# Refining a minibinder against a UspA domain protein

The target was a UspA (universal stress protein A) domain-containing protein from Lentilactobacillus, and the binder was a 71-residue minibinder.

Target sequence: MFKNIAVTLDGSDNSKDALAQAVDIAKSSDAKLTLVSVVNETSYYYMGNTSTVGTSMIPTDFRSTQRKAAQDVLDNAKAYCDQHGIDVEVKVEEGIPKRVIVESYGKEKGYDLLVMGKSGVDALSRVIVGSTTAYVVRNSDTTVMVVG

Starting binder: MIYRFRLSRDENGEAELELLSAEPDIDGKREPVDIESEDGTIIIIIVAPPGSLTEEQLKELQEIMLETLNN

Predicted starting complex, target first:
């Protein structure tokens, strides 16, 4: 039985499918479910080659717009959970998604299942696991379920 | 272990789950092999580091995958 489940959400169709699976697993297992959306800081500056000073130069309206988008995704997902009769925790994270997800939602943090969408479909109709999902699969210390 | 499933509907609209593969992690690199989806199917990949997934948990996941599609 699962005890503590996280699902990462970005508003994509794949993440909505992931949410549906996560909700049903959590209800069946009587598990805690956490809905997670990450505000991506890499769109501010290329963080791998620069100091952190760049984040203080980002306009306030850009940050508030991204935070609002993440909140809207979580509000819609929370409404889905309410309709299906499950109480959930809601988390908005800021940072580099792949690192935040691995570091905050793994086995060492008490999560025994992480559910993600398979995002990153290319124009050739090939189904490719997105770079965030691929990184999490490679680096997480818990079971990862990829839905696509 | 990496498990890959195809979740689909049969001719009668009933949920159907097919195990496509079950592979150990041979070299410690866990990149899911992409399987091209067909219309009306969902591909589900479960990546379980050693000791992270019990047989009972795997069975539970399979049952829920079917139930979710049937609802």

The site centred on the target's C-terminal strand, Val144 to Val147, and the terminal Gly148, which paired with the binder's third strand. The binder's helix lay against target Met1, Phe2 and the helix spanning Ala20 to Ser28, while a binder loop reached target Val127 to Arg138.

All structures and binding effects here are computed estimates that only experiments could confirm. Each design added mutations to the running best, initially the starting binder.

## 1. I42L and I45T

There was reason to expect that I42L with I45T left binding about the same. In the third strand, Leu42 kept isoleucine's contact with target Gly148 and added Asp17 and Val147. Thr45 preserved the backbone hydrogen bond to target Val146. However, binder Met65 lost target Met145, perhaps offsetting the gains. Neither mutation was kept.

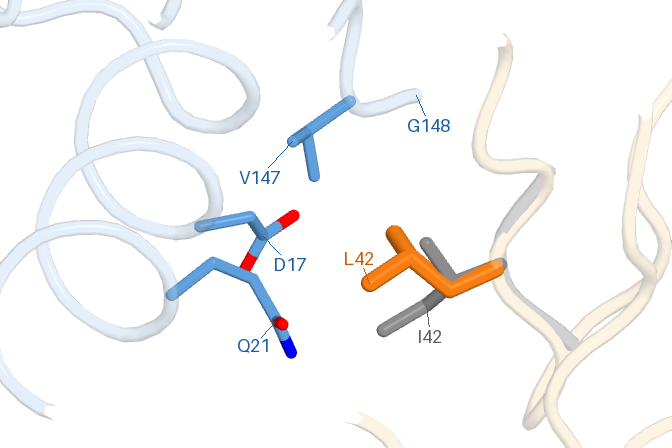
I42L beside target Asp17, Val147 and Gly148, with the old side chain gray, the new one orange and target residues blue. Each close-up shows one of several predicted models, with close polar atoms joined by dashes; the text goes by what most predictions agree on, which may be fewer bonds.

## 2. L7K, V47I and E56R

After L7K, V47I and E56R, the binder was predicted to bind about as before. Lys7, in the first strand, hydrogen-bonded to the backbone of target Gly148. Ile47, like valine, rested against target Val137 and paired with Val144. In the helix, Arg56 gave up glutamate's contact with target Met1. The running best stayed.

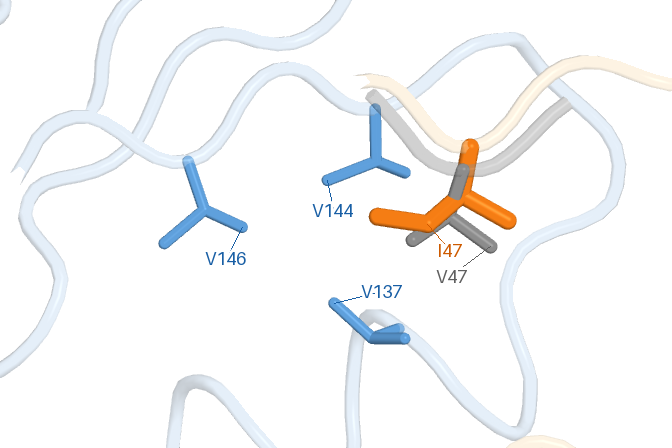
V47I with target Val137, Val144 and Val146.

## 3. Q57F and M65S

The predicted effect of Q57F and M65S on binding was negative. Phe57 met the same target residues as glutamine, Met1 and Phe2. Further along the helix, Ser65 only grazed target Asp24, whereas methionine had reached Met145. Serine was plausibly too short and polar to replace that hydrophobic contact. Both were discarded.

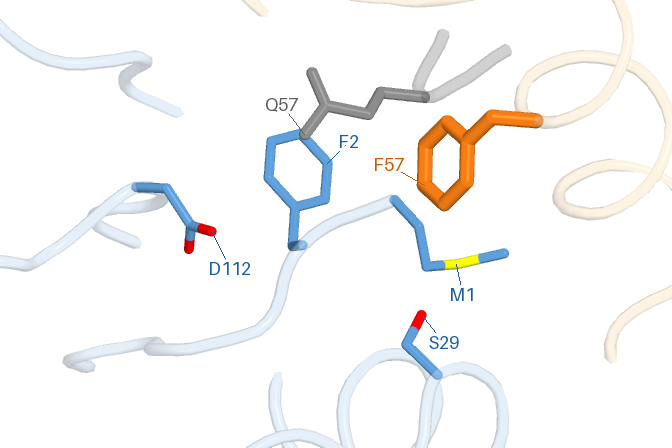
Q57F with target Met1, Phe2 and Ser29.

## 4. S37F and G51S

There was reason to expect that the loop mutations S37F and G51S weakened binding. Phe37 leaned on target Lys118, which serine had only brushed, and position 51 remained barely within reach of target Lys107. Binder Gln57 lost target Met1, but these contacts hardly explained the decline. Neither was kept.

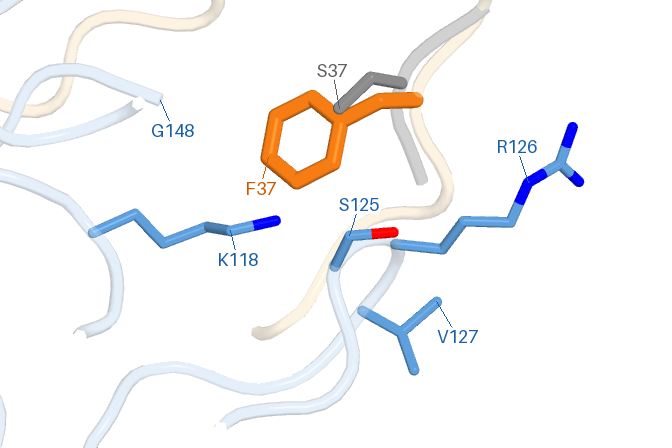
S37F with target Lys118, Arg126 and Val127.

## 5. D34A and S52F

After D34A and S52F, the binder was predicted to bind more loosely. Ala34 retained target Val127 but lost aspartate's contact with Ile128 and its hydrogen bond to the Val129 backbone. Phe52 lay against target Lys107 and Thr143, without serine's hydrogen bonds to Thr143. Nonpolar contact apparently did not replace these loops' polar anchors, and the design was dropped.

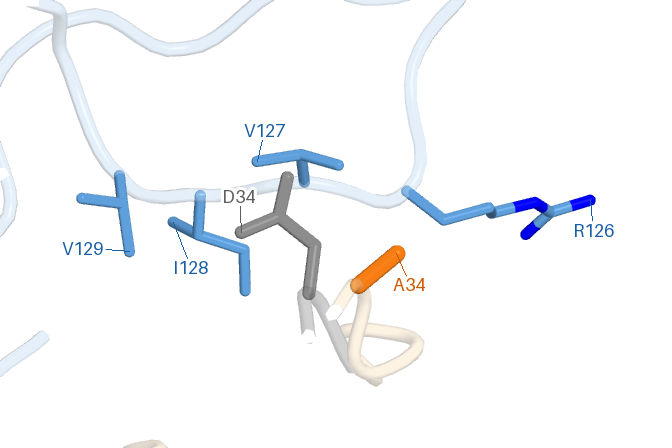
D34A with target Val127, Ile128 and Val129.

## 6. E36Q, I44G and E60W

The predicted effect of E36Q, I44G and E60W was strongly negative, and no reliable bound arrangement emerged. Previously, Glu36 had skimmed target Val127, Ile44 had covered Met145, and Glu60 had touched Met1 and hydrogen-bonded to Ser29. Glycine removes hydrophobic bulk and tends to destabilize strands, making I44G a suspect, though an unproven one. All were discarded.

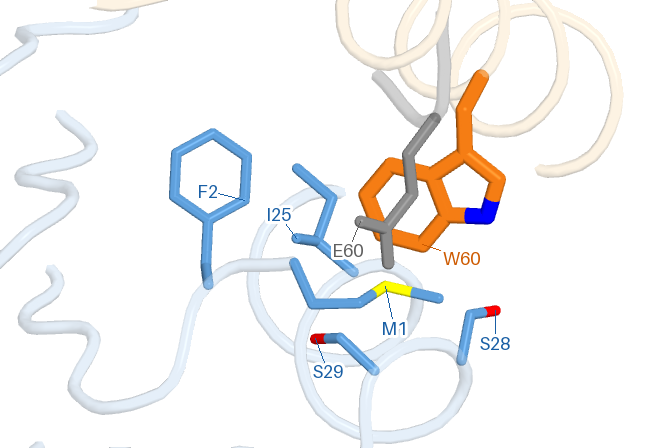
E60W with target Met1, Ser28 and Ser29.

## 7. I45T and L69F

There was reason to expect that I45T with L69F strengthened binding. Thr45, beta-branched like isoleucine and so suited to a strand, maintained the pairing with target Val146. Near the helix end, Phe69 brushed target Gln21, where leucine had made no steady contact. The clearer gain was indirect: binder Val33 settled against target Lys118, Val129 and Val146. This became the running best.

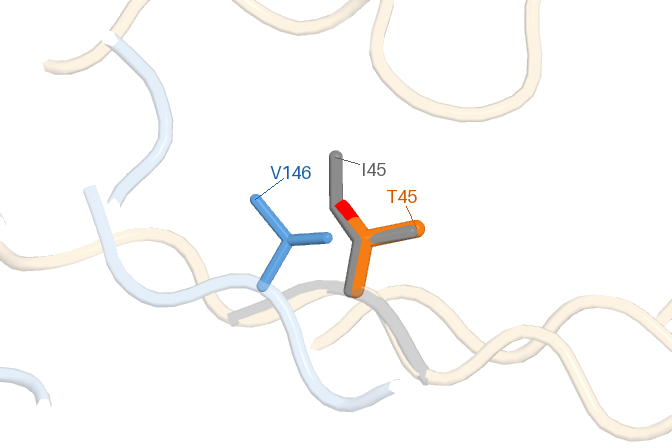
I45T with target Val146.

## 8. L7P and S37A

After L7P and S37A, the binder was expected to bind far more loosely. Pro7 lost leucine's faint contact with target Gln21, and Ala37 stayed as peripheral as serine. Binder Asp39 lost a salt bridge to target Arg126, and binder Val33 left Lys118 and Val146. Proline lacks a backbone NH and may have disturbed the first strand. Neither was kept.

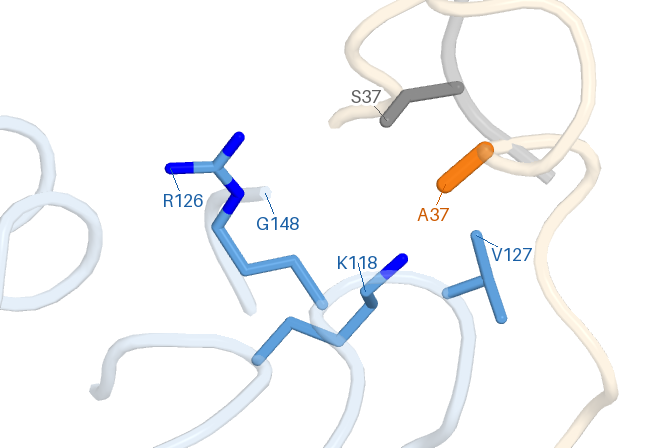
S37A with target Lys118, Arg126 and Val127.

## 9. E60Q, L61F and I64Y

The predicted effect of the helix mutations E60Q, L61F and I64Y was strongly negative. Gln60 lost glutamate's hydrogen bond to target Ser29. Phe61 added target Met145 to leucine's partners, Phe2 and Ile25, but Tyr64 kept only Ser28, losing Asp24 and Ile25. The aromatic rings may have been too bulky between the helices. The running best stayed.

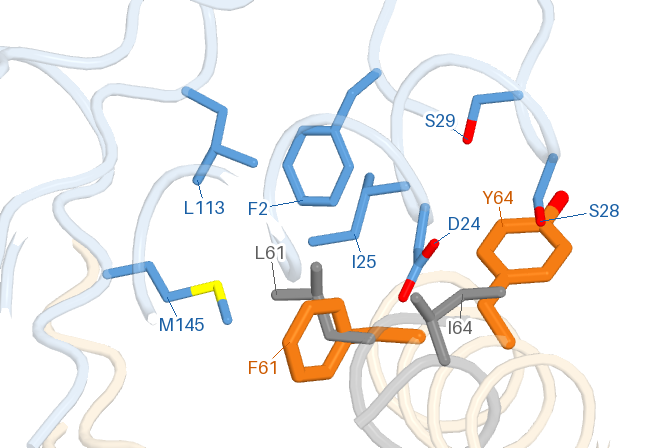
I64Y and L61F with target Phe2, Asp24, Ile25, Ser28 and Met145.

## 10. L53T and M65T

There was reason to expect that L53T with M65T greatly weakened binding. Thr53, in the loop before the helix, hydrogen-bonded to target Thr143 but abandoned leucine's contact with Phe2. Thr65 scarcely reached target Met145, on which methionine had rested. Both shortened a hydrophobic side chain, probably loosening the fit, and both were dropped.

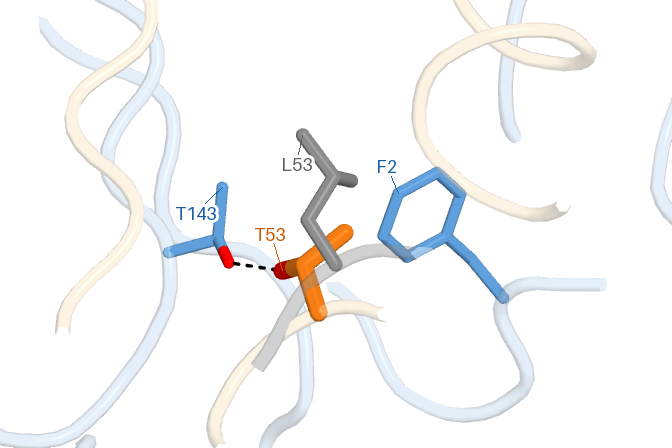
L53T with target Phe2 and Thr143.

## 11. I42L and P49D

After I42L and P49D, the binder was predicted to bind more tightly. Leu42 turned glancing contacts with target Asp17, Val147 and Gly148 into close ones. Loop residue Asp49 largely gave up proline's contacts with target Asp141 and Thr142. Binder Arg30 gained hydrogen bonds to the target backbone at Ser140 and Thr142, while binder Val33 disengaged. I42L had appeared in a neutral design earlier, so its partner or background may have mattered. This became the running best.

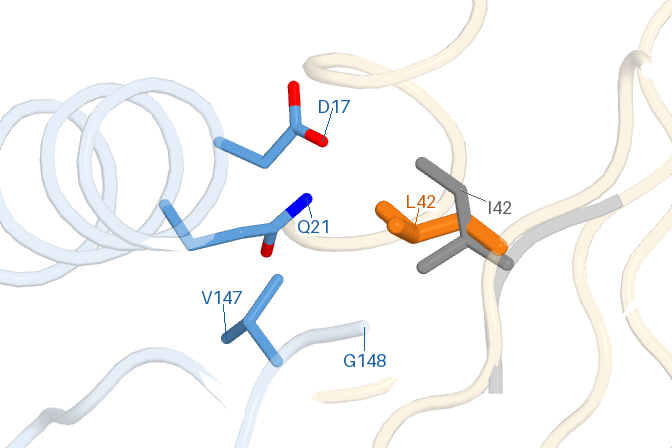
I42L with target Asp17, Val147 and Gly148.

## 12. P32L and I35V

The predicted effect of P32L and I35V was neutral. Leu32 kept target Val137 and exchanged Ala134 for Val129 and Val146. In the same loop, Val35 retained the hydrogen bond to target Lys118, which used the binder's backbone and so needed no particular side chain. Neither was carried forward.

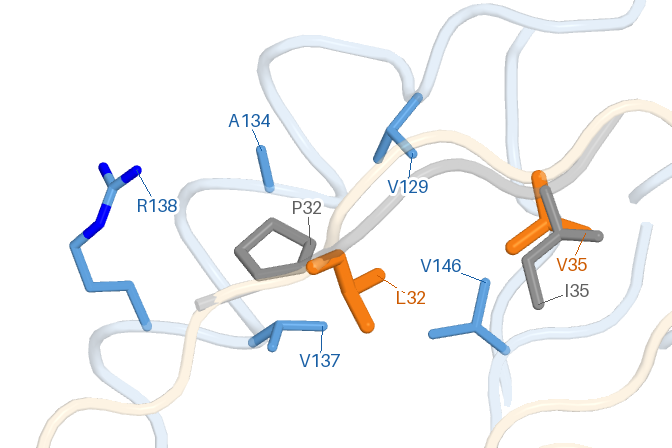
P32L and I35V with target Val129, Ala134, Val137 and Val146.

## 13. I43T and M65N

There was reason to expect that I43T with M65N made binding much weaker. Thr43 preserved the strand's backbone bond to target Gly148. Asn65 lost methionine's contact, by now with target Gln21, and binder Leu61 and Ile64 lost Ile25 and Asp24 respectively. This suggested that Met65 helped seat the whole helix. The design was dropped.

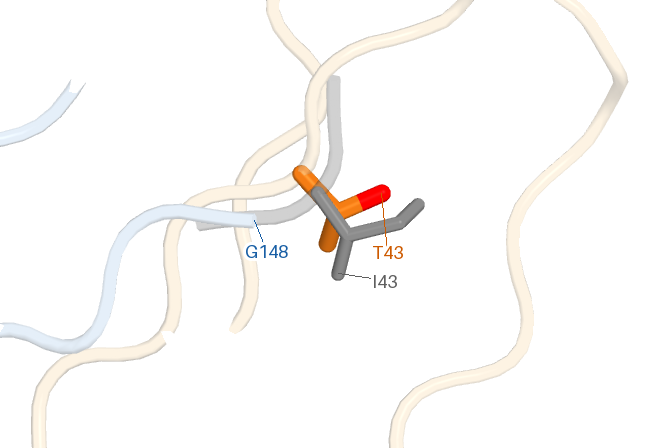
I43T with target Gly148.

## 14. E36I, M65L and F69A

After E36I, M65L and F69A, the binder was expected to bind far more loosely. Ile36 lost glutamate's contact with target Val127. Leu65 only grazed target Gln21, and Ala69 lost phenylalanine's light touch there. Hydrophobicity alone may not have sufficed at position 65, although the accompanying mutations clouded that inference. None was kept.

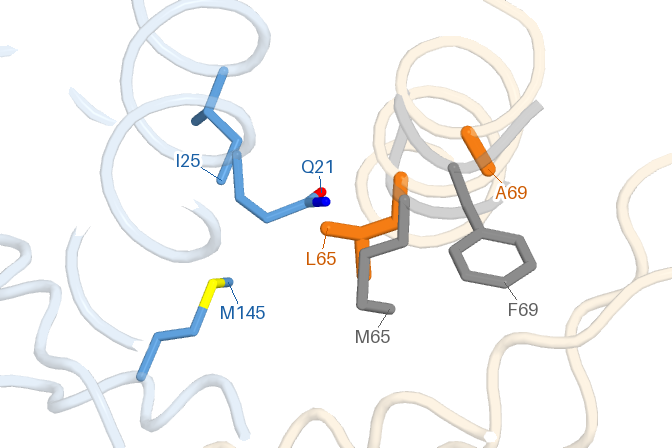
M65L and F69A with target Gln21, Ile25 and Met145.

## 15. L53I and I64M

The predicted effect of L53I and I64M was strongly negative. Ile53 lost leucine's contact with target Phe2, while Met64 kept target Ile25 and Ser28 but lost Asp24. Both swaps preserved hydrophobicity, suggesting that side-chain shape mattered at one or both positions. The running best stayed.

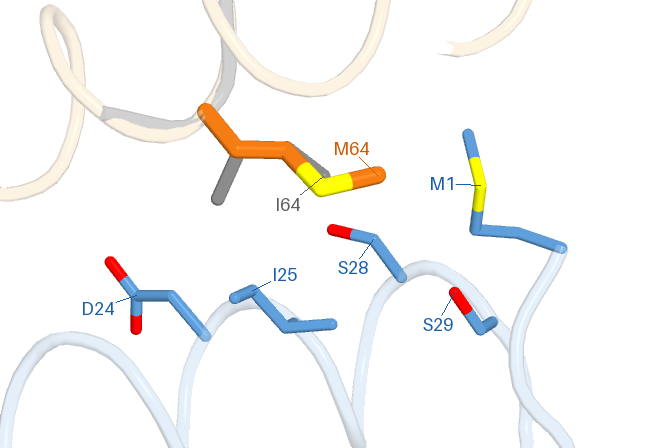
I64M with target Asp24, Ile25 and Ser28.

## 16. L17A, V33P and L58I

There was reason to expect that L17A, V33P and L58I strengthened binding. Position 17, in the second strand, and helix position 58 made no steady target contact before or after. Pro33 lay against target Val129 and Val146, which valine had no longer reached; its rigid ring may have steadied the loop. Binder Asp49 also formed a salt bridge with target Lys107. All three were kept.

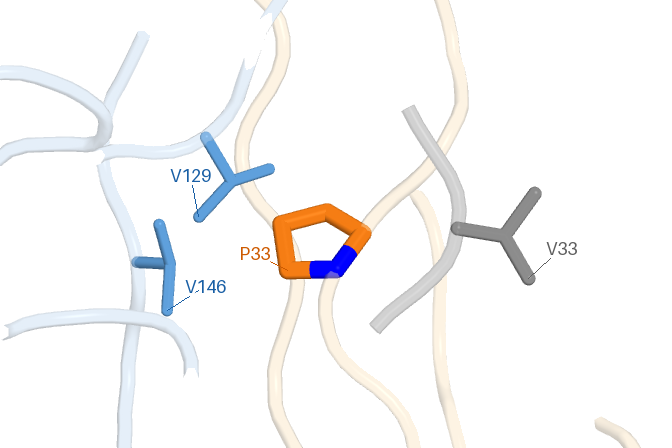
V33P with target Val129 and Val146.

## The final design

Design 16 was the overall best, carrying L17A, V33P, I42L, I45T, P49D, L58I and L69F. It had a confidently modelled interface and was predicted to bind far better than the start.

Final binder: MIYRFRLSRDENGEAEAELLSAEPDIDGKREPPDIESEDGTLIITIVADPGSLTEEQIKELQEIMLETFNN

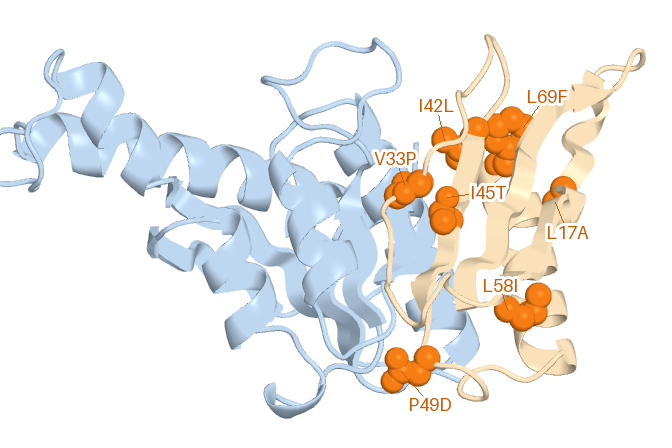
The final complex, with the target pale blue, the binder pale orange and mutated side chains as orange spheres.

## What this target wants

Because mutations came in groups, single-position preferences remain inferences. The predictions favored a strand whose backbone at binder positions 43, 45 and 47 paired with target Gly148, Val146 and Val144. Hydrophobic Leu42, Ile44, Ile46 and Val47 covered the neighbouring target surface, while position 45 accepted threonine.

They also favored aliphatic Leu53, Leu61 and Ile64 against target Phe2 and Ile25, with Thr68 hydrogen-bonding to target Asp24. Every design replacing binder Leu53, Ile64 or Met65 was predicted to bind worse, although Met65 was not among the final interface contacts.

In the loops, the favored design placed Pro33 on target Val129 and Val146, Arg30 by the target backbone at Ser140 and Thr142, and acidic Glu31 and Asp49 opposite target Arg138 and Lys107. The predictions argued against glycine or proline within strands, bulky aromatics at binder positions 60, 61 and 64, and trading loop hydrogen bonds for nonpolar contact.